# Designing a minibinder for a bacterial cytoplasmic protein

An aspartate on a beta strand, its negative charge set among aromatic and aliphatic neighbours, marked the binding site on this cytoplasmic protein from Gammaproteobacteria. The design facing it was an 81-residue helical minibinder.

Target sequence: MLVATGVNEKLGVNMSWEIKTLAVLLDKDENLAVSQEGDCLFLTSEHGIDAYVSLGGEQIIVESLLFAMSQVSNTAALNEAVLRSHKLFPLTTVGIVSVDGTEYYAAFGALSVNSSEDDIRLEIDFLFQNIEDMLDTYEEFIN

Starting binder: MKKLKKLFKKMAKSKDKPTRAVGLIMLFWISKGGPIVNPLEGRREWKKQTKDLSESEKKEAFKIFKKAVIEYRKQWAKENR

In silico complex, binder last:
């Protein structure tokens, strides 16, 4: 902790990110609404698109609950489409998650807690771009 | 949350188009009951309420929305902790 943590930060060595320091970083973007709640950041971009950021061990996790499984007309067809189209969305994947007993299709990305500011901004930019593209791409499967 | 809902209802009756759009969007957020709205629903509501706004009005709406959603989440957190 001693010398390596404090001095290295001032010498340009990347420090491990924490929710508070991520909030400060992302709040600099005037095109994002940033709210911290406990161990989580809620992000909202233009067009009313929501995502959240959390820490999972040594990773910064960015995620968005695109739509509930109950809003999908044919889950088997959507699942195949997702698997066949995953490379259309660089840095972001789509999967199924459960939150409080409800299943969602979620956009998911992860970075090291030692990532540069530029890498974090790039991931967030791609996340919101990819969410828009995913909603457009999968619209035919939504009720 | 009653105070914020009353504010958003007042905004939804505003003659200022960006303010009115945000009021309506935030009333939708209150109806969903959580700290977030999933992107499918959020984007649909945003497009619905901003469709008649110019690009400059949409940018103004986002500035208003940014403040509104932050205040909504603060109040939601107080009531759900």
């Amino acid at each position: 902790m001693l010398v390596a943590t404090g001095v290295n930060e001032k010498l340009g060595v990347n420090m491990s990110w924490e929710i508070k320091t991520l909030a400060v970083l992302l709040d600099k973007d005037e095109n994002l609404a940033v709210s911290q709640e406990g161990d989580c950041l809620f992000l909202t971009s233009e067009h009313g698109i929501d995502a959240y950021v959390s820490l999972g061990g040594e990773q910064i996790i960015v995620e968005s609950l695109l739509f509930a499984m109950s809003q999908v007309s044919n889950t088997a067809a959507l699942n195949e489409a997702v698997l066949r189209s995953h490379k259309l969305f660089p840095l972001t994947t789509v999967g199924i998650v459960s939150v409080d007993g409800t299943e969602y299709y979620a956009a998911f990305g992860a970075l090291s807690v030692n990532s540069s500011e530029d890498d974090i901004r790039l991931e967030i930019d791609f996340l919101f771009q990819n969410i828009e593209d995913m909603l457009d791409t999968y619209e035919e499967f939504i009720n | 949350m009653k105070k914020l809902k009353k504010l958003f209802k007042k905004m939804a009756k505003s003659k200022d188009k960006p303010t009115r759009a945000v009021g309506l969007i935030m009333l939708f957020w209150i109806s969903k009951g959580g700290p977030i709205v999933n992107p499918l629903e959020g984007r649909r509501e945003w497009k619905k309420q901003t469709k008649d706004l110019s690009e400059s009005e949409k940018k103004e709406a986002f500035k208003i929305f940014k403040k509104a959603v932050i205040e909504y989440r603060k109040q939601w957190a107080k009531e759900n902790r």

All structures and outcomes here were computed from models of the interface, and none was measured.

That aspartate, the target's Asp50, initially met the binder's Trp29, Ile36, Val37 and Arg73. To one side, the binder's third helix lay against the target's Ile49, Leu66 and Leu135. To the other, its fourth helix covered the target's Leu32, Ala33 and Thr44. The starting design served as the current lead until a step improved on it.

1. The first step was R73G/R81I. The binder's Arg73 had formed a salt bridge with the target's Asp50, hydrogen-bonded to Thr44 and rested on Ser35 and Phe42, while Arg81, at the binder's end, had no lasting partner. Predicted binding was greatly reduced. Gly73 hardly reached the target, so losing the arginine's network was the likelier cause, although the two changes were not separated.

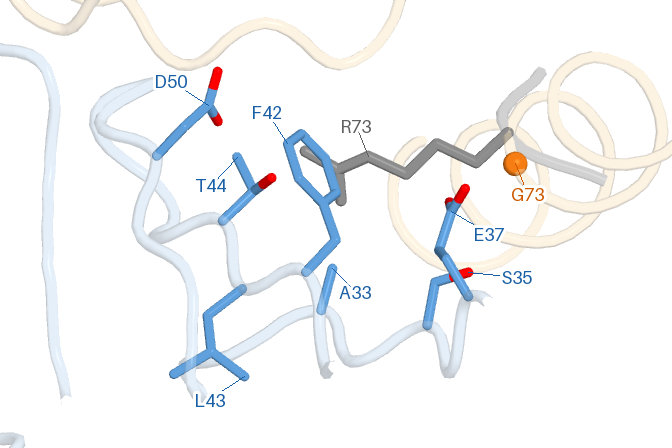
R73G near the target's Phe42, Thr44 and Asp50, with the old side chain in gray, the new one in orange and target residues in blue. In every panel, a dashed line is a polar contact in that particular model; a bond that most other predictions lack is treated as absent in the text.

2. F62L/R81Y altered the same terminal residue along with the binder's Phe62, which had lain against the target's Asn31, Leu32, Ser45 and Glu46. The pair scored far below the current lead. The model could not place this binder reliably, leaving no new contacts to interpret. Perhaps leucine could not cover the patch as the broad ring had.

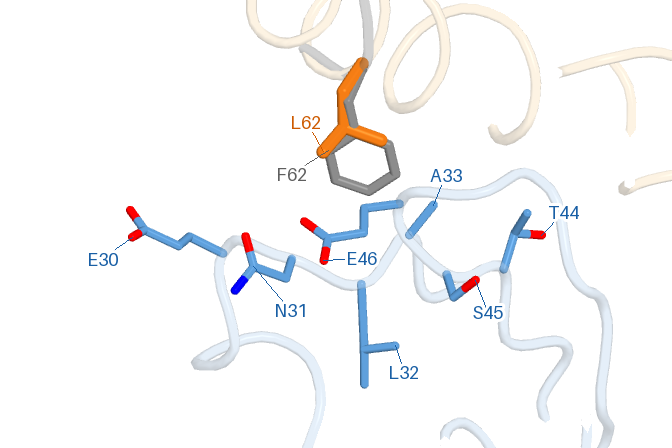
F62L beside the target's Asn31, Leu32, Ser45 and Glu46.

3. Next came W29R/R43Y. The binder's Trp29 had leaned on the target's Asp50, and its Arg43 had touched the target's Ile49 and Leu135 while pairing with Glu132 and Asp136. This design was predicted to bind better and became the current lead. Arg29 made a salt bridge to Asp50, and Tyr43 settled against the target's His47, Ile49, Glu132 and Leu135. Either the charge pairing or the ring's packing may have outweighed the lost salt bridges.

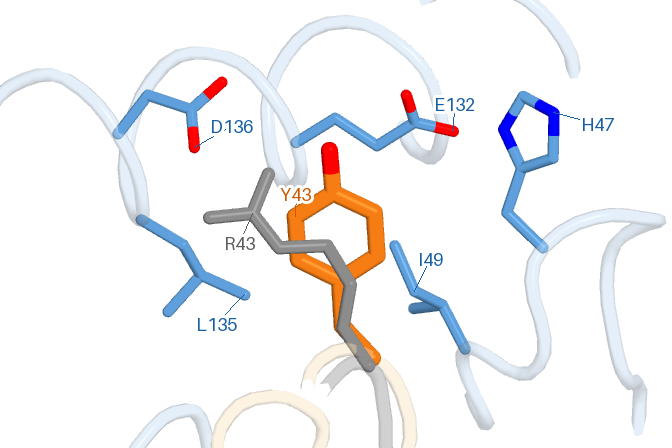
R43Y among the target's His47, Ile49, Glu132, Leu135 and Asp136.

4. V37R/L40Q/R73P replaced Arg73 and two other binder residues. Val37 had bonded through its backbone to the target's Asp50, and Leu40 to the backbone of the target's Leu66, with its side chain on Phe67, Leu135 and Ile142. By the model, the result was far less likely to bind. Both hydrogen bonds disappeared, and Pro73 held no steady contact. A polar glutamine in a greasy patch and a proline within a helix were both plausible liabilities.

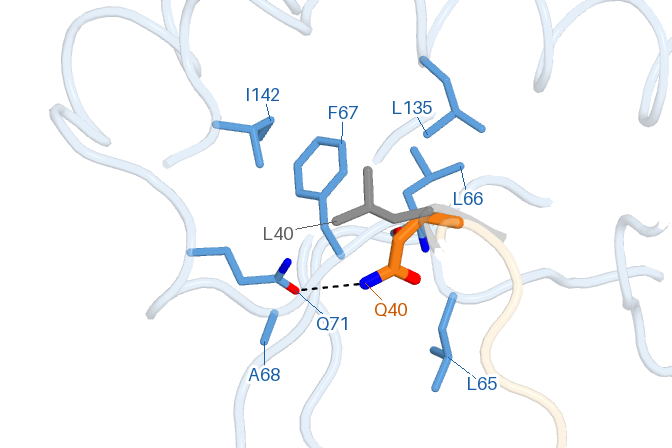
L40Q beside the target's Leu66, Phe67, Leu135 and Ile142.

5. R73E reversed the charge of the binder arginine that linked the target's Thr44 and Asp50. It was predicted to weaken binding. Glu73 hydrogen-bonded to the target's Ser35 and still touched Phe42, but lost both of those polar links. An acid was probably a poor neighbour for the aspartate.

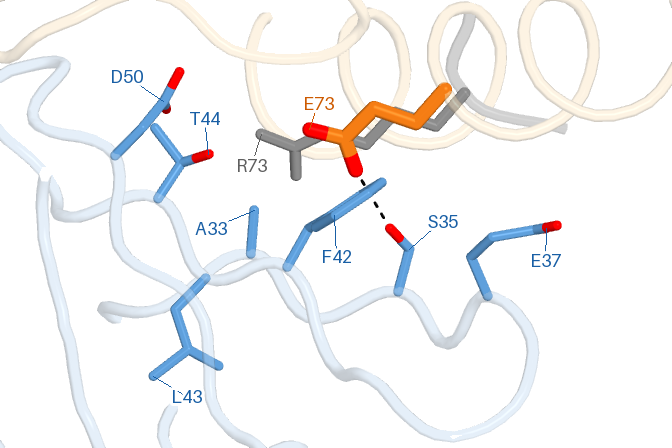
R73E near the target's Ser35, Phe42, Thr44 and Asp50.

6. V69L enlarged a binder residue that had only grazed the target's Ala33. Predicted binding was essentially unchanged, and the change was not kept. Leu69 reached the target's Thr44, but the extra packing apparently added little.

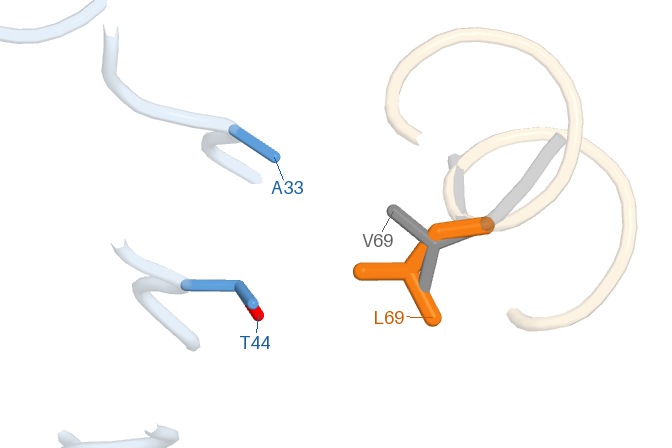
V69L next to the target's Ala33 and Thr44.

7. R44L removed a binder arginine that had paired with the target's Glu139. The design scored about level with the current lead, which stayed in place. Leu44 found no lasting partner, suggesting that this salt bridge was dispensable, as water-exposed ones often are.

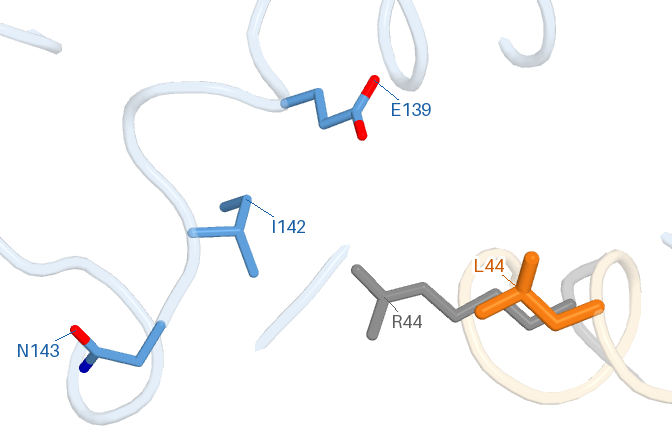
R44L near the target's Glu139, Ile142 and Asn143.

8. R73F put an aromatic ring where the binder's arginine had met the target's Ser35, Phe42, Thr44 and Asp50. It was predicted to bind worse. Phe73 preserved the packing on Ser35 and Phe42 but offered neither the hydrogen bond nor the salt bridge, so bulk alone seemed insufficient.

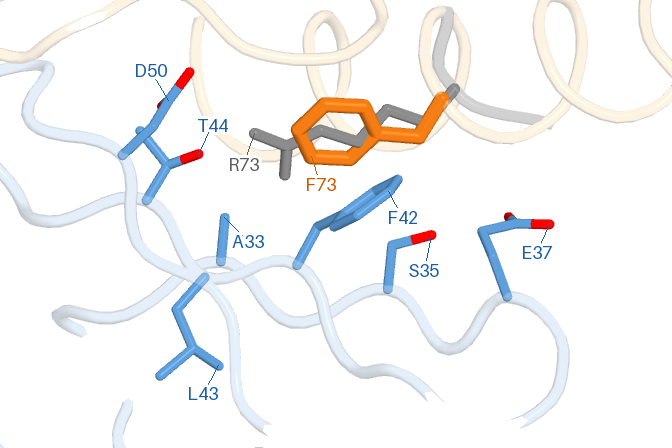
R73F facing the target's Ser35, Phe42, Thr44 and Asp50.

9. R29M/P39K/W46L changed three binder contacts at once. Arg29 had paired with the target's Asp50, Pro39 had nestled against its Ile49, Leu66 and Ile131, and Trp46 had covered its Glu46, His47 and Gly48. Predicted binding fell sharply. No trustworthy arrangement of the complex emerged, so the lost salt bridge, a lysine among hydrophobic residues and the missing ring all remained suspects.

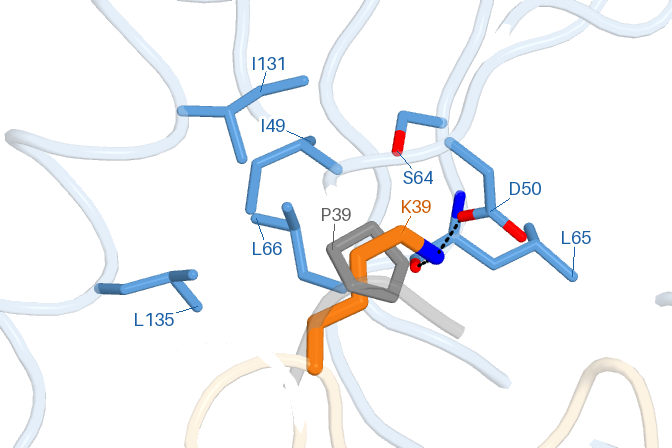
P39K beside the target's Ile49, Leu66 and Ile131.

10. R29L changed only the binder's Arg29, a salt-bridge partner of the target's Asp50. The variant scored far below the current lead. Leu29 made no steady contact, and the binder's Trp46 also let go of the target's Glu46. This isolated change suggested that a positive charge reaching Asp50 mattered a great deal.

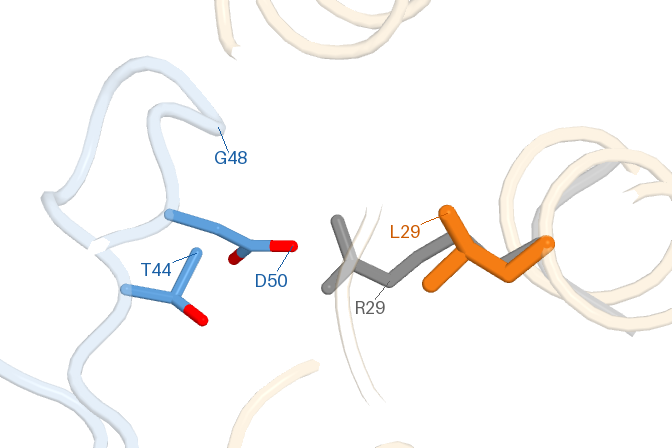
R29L near the target's Thr44, Gly48 and Asp50.

11. I36H/E41Q replaced the binder's Ile36, which had rested on the target's Phe42 and Asp50, and its Glu41, which had brushed the target's Gln71. Predicted binding was reduced. His36 kept the same partners and Gln41 had none, while the binder's Pro35 slipped off Phe42. The loop may have shifted, but the contacts gave no clear explanation.

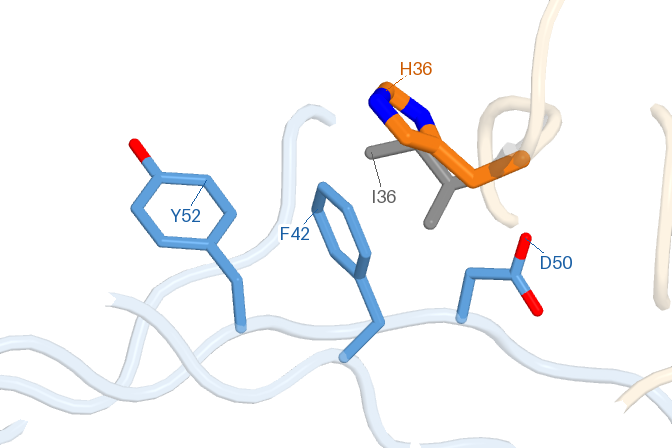
I36H against the target's Phe42, Asp50 and Tyr52.

12. R29I/E41R revisited the binder's Arg29, paired with the target's Asp50, and its Glu41, just within reach of the target's Gln71. The combination was predicted to bind much worse. Ile29 lost hold of the target, and Arg41 merely skimmed Gln71. As with R29L, the missing salt bridge was the probable cause.

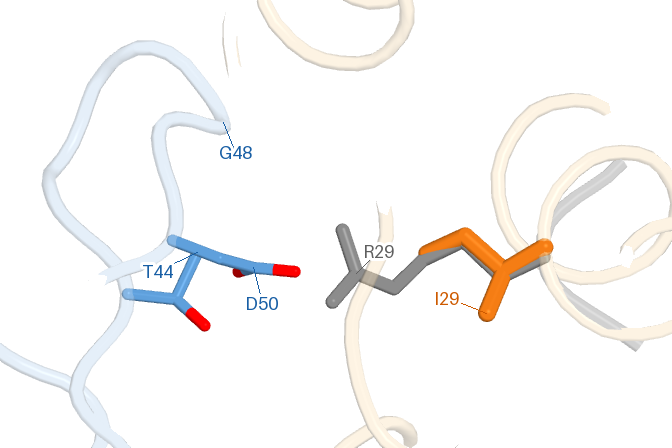
R29I near the target's Thr44, Gly48 and Asp50.

13. I36Y/V37N/G42L involved the binder's Ile36, on the target's Phe42 and Asp50; its Val37, backbone-bonded to Asp50; and its Gly42, close to the target's His47 and Gly48. The model made this design far less likely to bind. Tyr36 lay on the target's Phe42 and Tyr52, Asn37 lost the backbone bond, and Leu42 made only glancing contact. Added bulk may have displaced the loop, though no single change could be blamed.

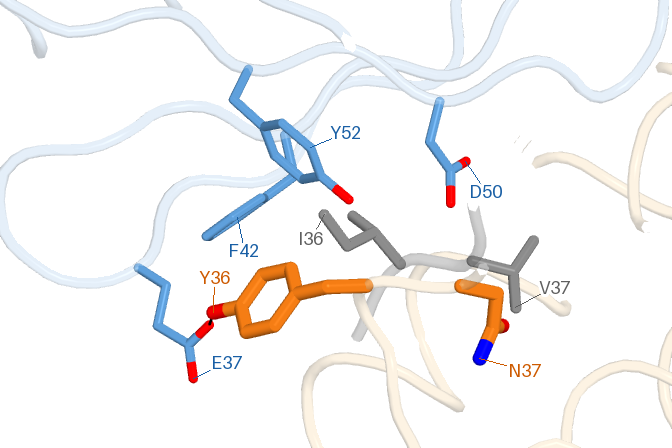
I36Y/V37N beside the target's Phe42, Asp50 and Tyr52.

14. I70V trimmed a binder side chain that had lightly touched the target's Val34 and Ser35. Predicted binding stayed about the same, and the current lead was retained. Val70 sat just as loosely, so the missing carbon had probably contributed little.

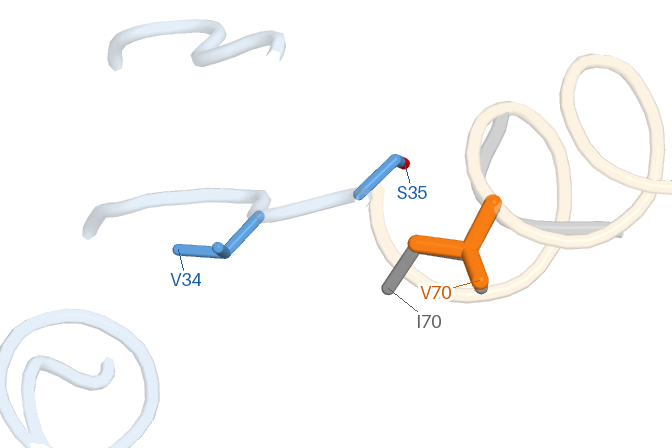
I70V next to the target's Val34 and Ser35.

15. N38P altered the loop residue just before the binder's third helix, where Asn38 had rested on the target's Leu66. It was predicted to strengthen binding and was carried forward. Pro38 only skimmed the target's Leu65, Leu66, Phe67 and Tyr104, so direct contacts did not explain the gain. An effect on the loop's shape was one possibility.

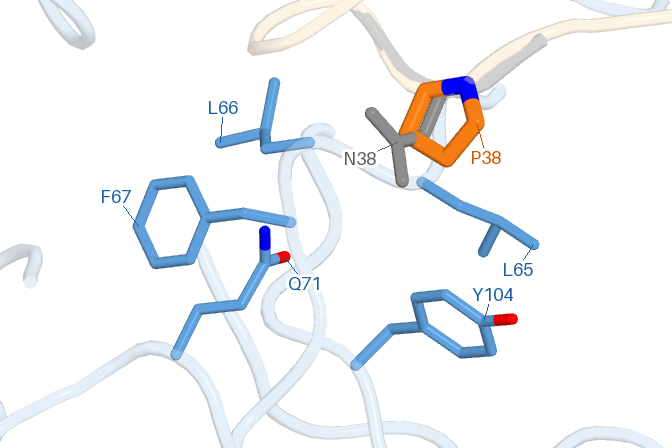
N38P near the target's Leu65, Leu66, Phe67 and Tyr104.

16. P39A/F65L/A77G shrank three binder residues. Pro39 had touched the target's Ile49, Leu66 and Ile131, Phe65 its Thr44, and Ala77 its Glu37. The design scored above the current lead and replaced it. Ala39 formed backbone hydrogen bonds with the target's Leu65 and Leu66, while Leu65 and Gly77 of the binder made little or no contact. Alanine has the backbone NH that proline lacks, which may explain the gain, but P39A was not tested alone.

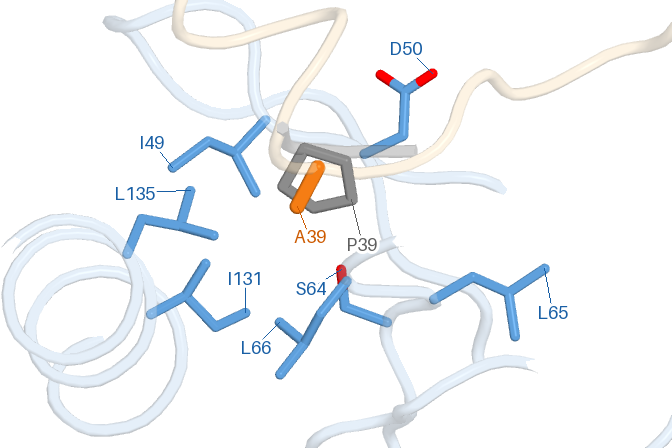
P39A beside the target's Ile49, Leu65, Leu66 and Ile131.

17. V37L/R81Y exchanged the binder's Val37, backbone-bonded to the target's Asp50, and its Arg81, which by now paired with the target's Glu37. Predicted binding was effectively unchanged, and neither change was kept. Leu37 preserved the backbone bond, while Tyr81 scarcely met Glu37. The terminal salt bridge therefore looked optional.

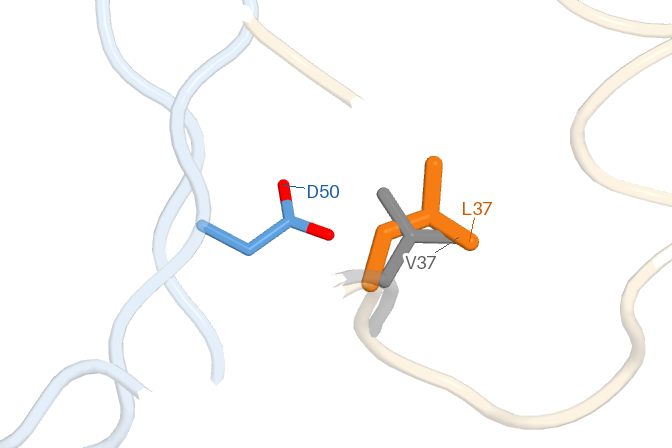
V37L next to the target's Asp50.

18. I36L/P38E/K66R followed. The binder's Ile36 had covered the target's Phe42, Asp50 and Tyr52, its Pro38 had hovered near the target's Phe67, and its Lys66 had held the target's Leu32 and Ala33. The design scored on a par with the current lead and was set aside. Leu36 kept the same partners, Glu38 lay on the target's Phe67 and Tyr104, and Arg66 added a salt bridge to the target's Asp27. The cost of stripping water from charged groups may have offset the new contacts.

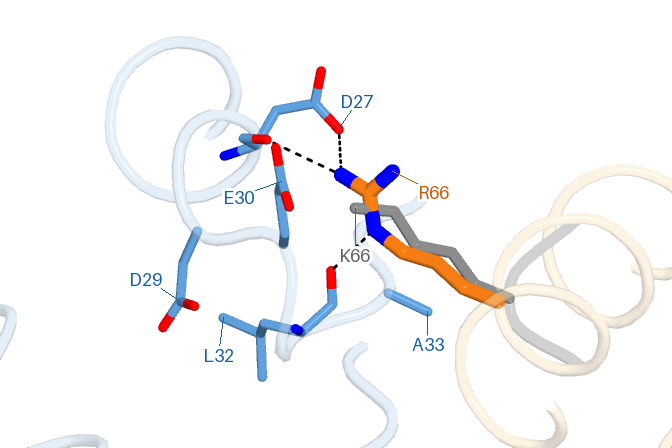
K66R among the target's Asp27, Glu30, Leu32 and Ala33.

19. I36Q/P38D put polar residues in place of the binder's Ile36, on the target's Phe42, Asp50 and Tyr52, and its loosely engaged Pro38. It was predicted to bind about equally well, so the current lead stood. Gln36 kept the packing and hydrogen-bonded to the backbone of the target's Ala51, while Asp38 lay along the target's Leu65, Leu66 and Phe67. Both positions seemed to tolerate polarity, at least together.

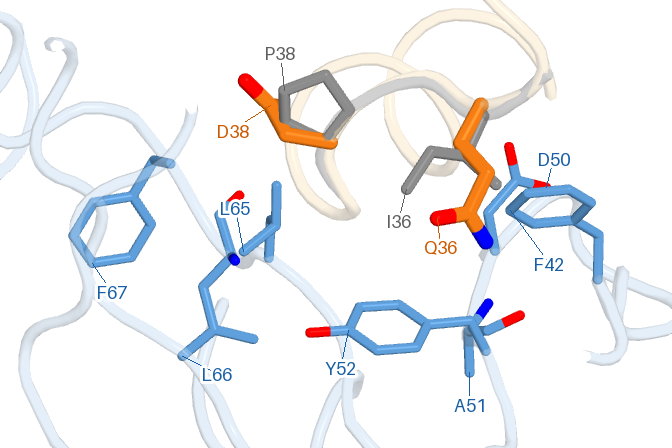
I36Q/P38D near the target's Phe42, Ala51, Tyr52 and Phe67.

The best design came from step 16 and carried W29R/N38P/P39A/R43Y/F65L/A77G. It was predicted to bind far better than the start, with a confidently modelled interface.

Final binder: MKKLKKLFKKMAKSKDKPTRAVGLIMLFRISKGGPIVPALEGYREWKKQTKDLSESEKKEAFKILKKAVIEYRKQWGKENR

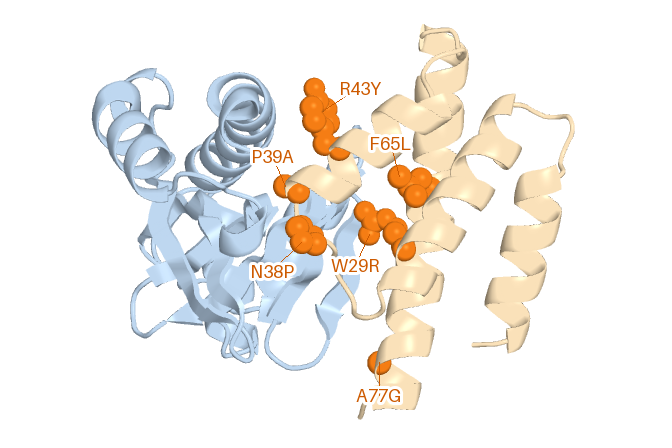
The final complex, with the target in pale blue, the binder in pale orange and side chains that differ from the start as orange spheres.

Above all, the predictions favored a binder that surrounds the target's Asp50, with arginines at binder positions 29 and 73 and a backbone hydrogen bond from position 37, where valine or leucine served. Isoleucine, leucine or glutamine fitted binder position 36, whereas combinations containing histidine or tyrosine there scored lower.

They also favored backbone pairing with the target's Leu65 and Leu66, supplied by the binder's small Ala39 and hydrophobic Leu40. At binder position 38, proline beat asparagine, and acidic residues were tolerated in combinations. Aromatic rings completed the modelled interface, with the binder's Tyr43 and Trp46 on the target's His47 and its Phe62 on the target's Leu32, though none was tested alone.

By these predictions, the main thing to avoid was replacing either central arginine. Combinations that broke the backbone bonds or crowded binder positions 39 and 42 also fared badly, while outlying salt bridges from binder positions 44, 66 and 81 appeared to matter little.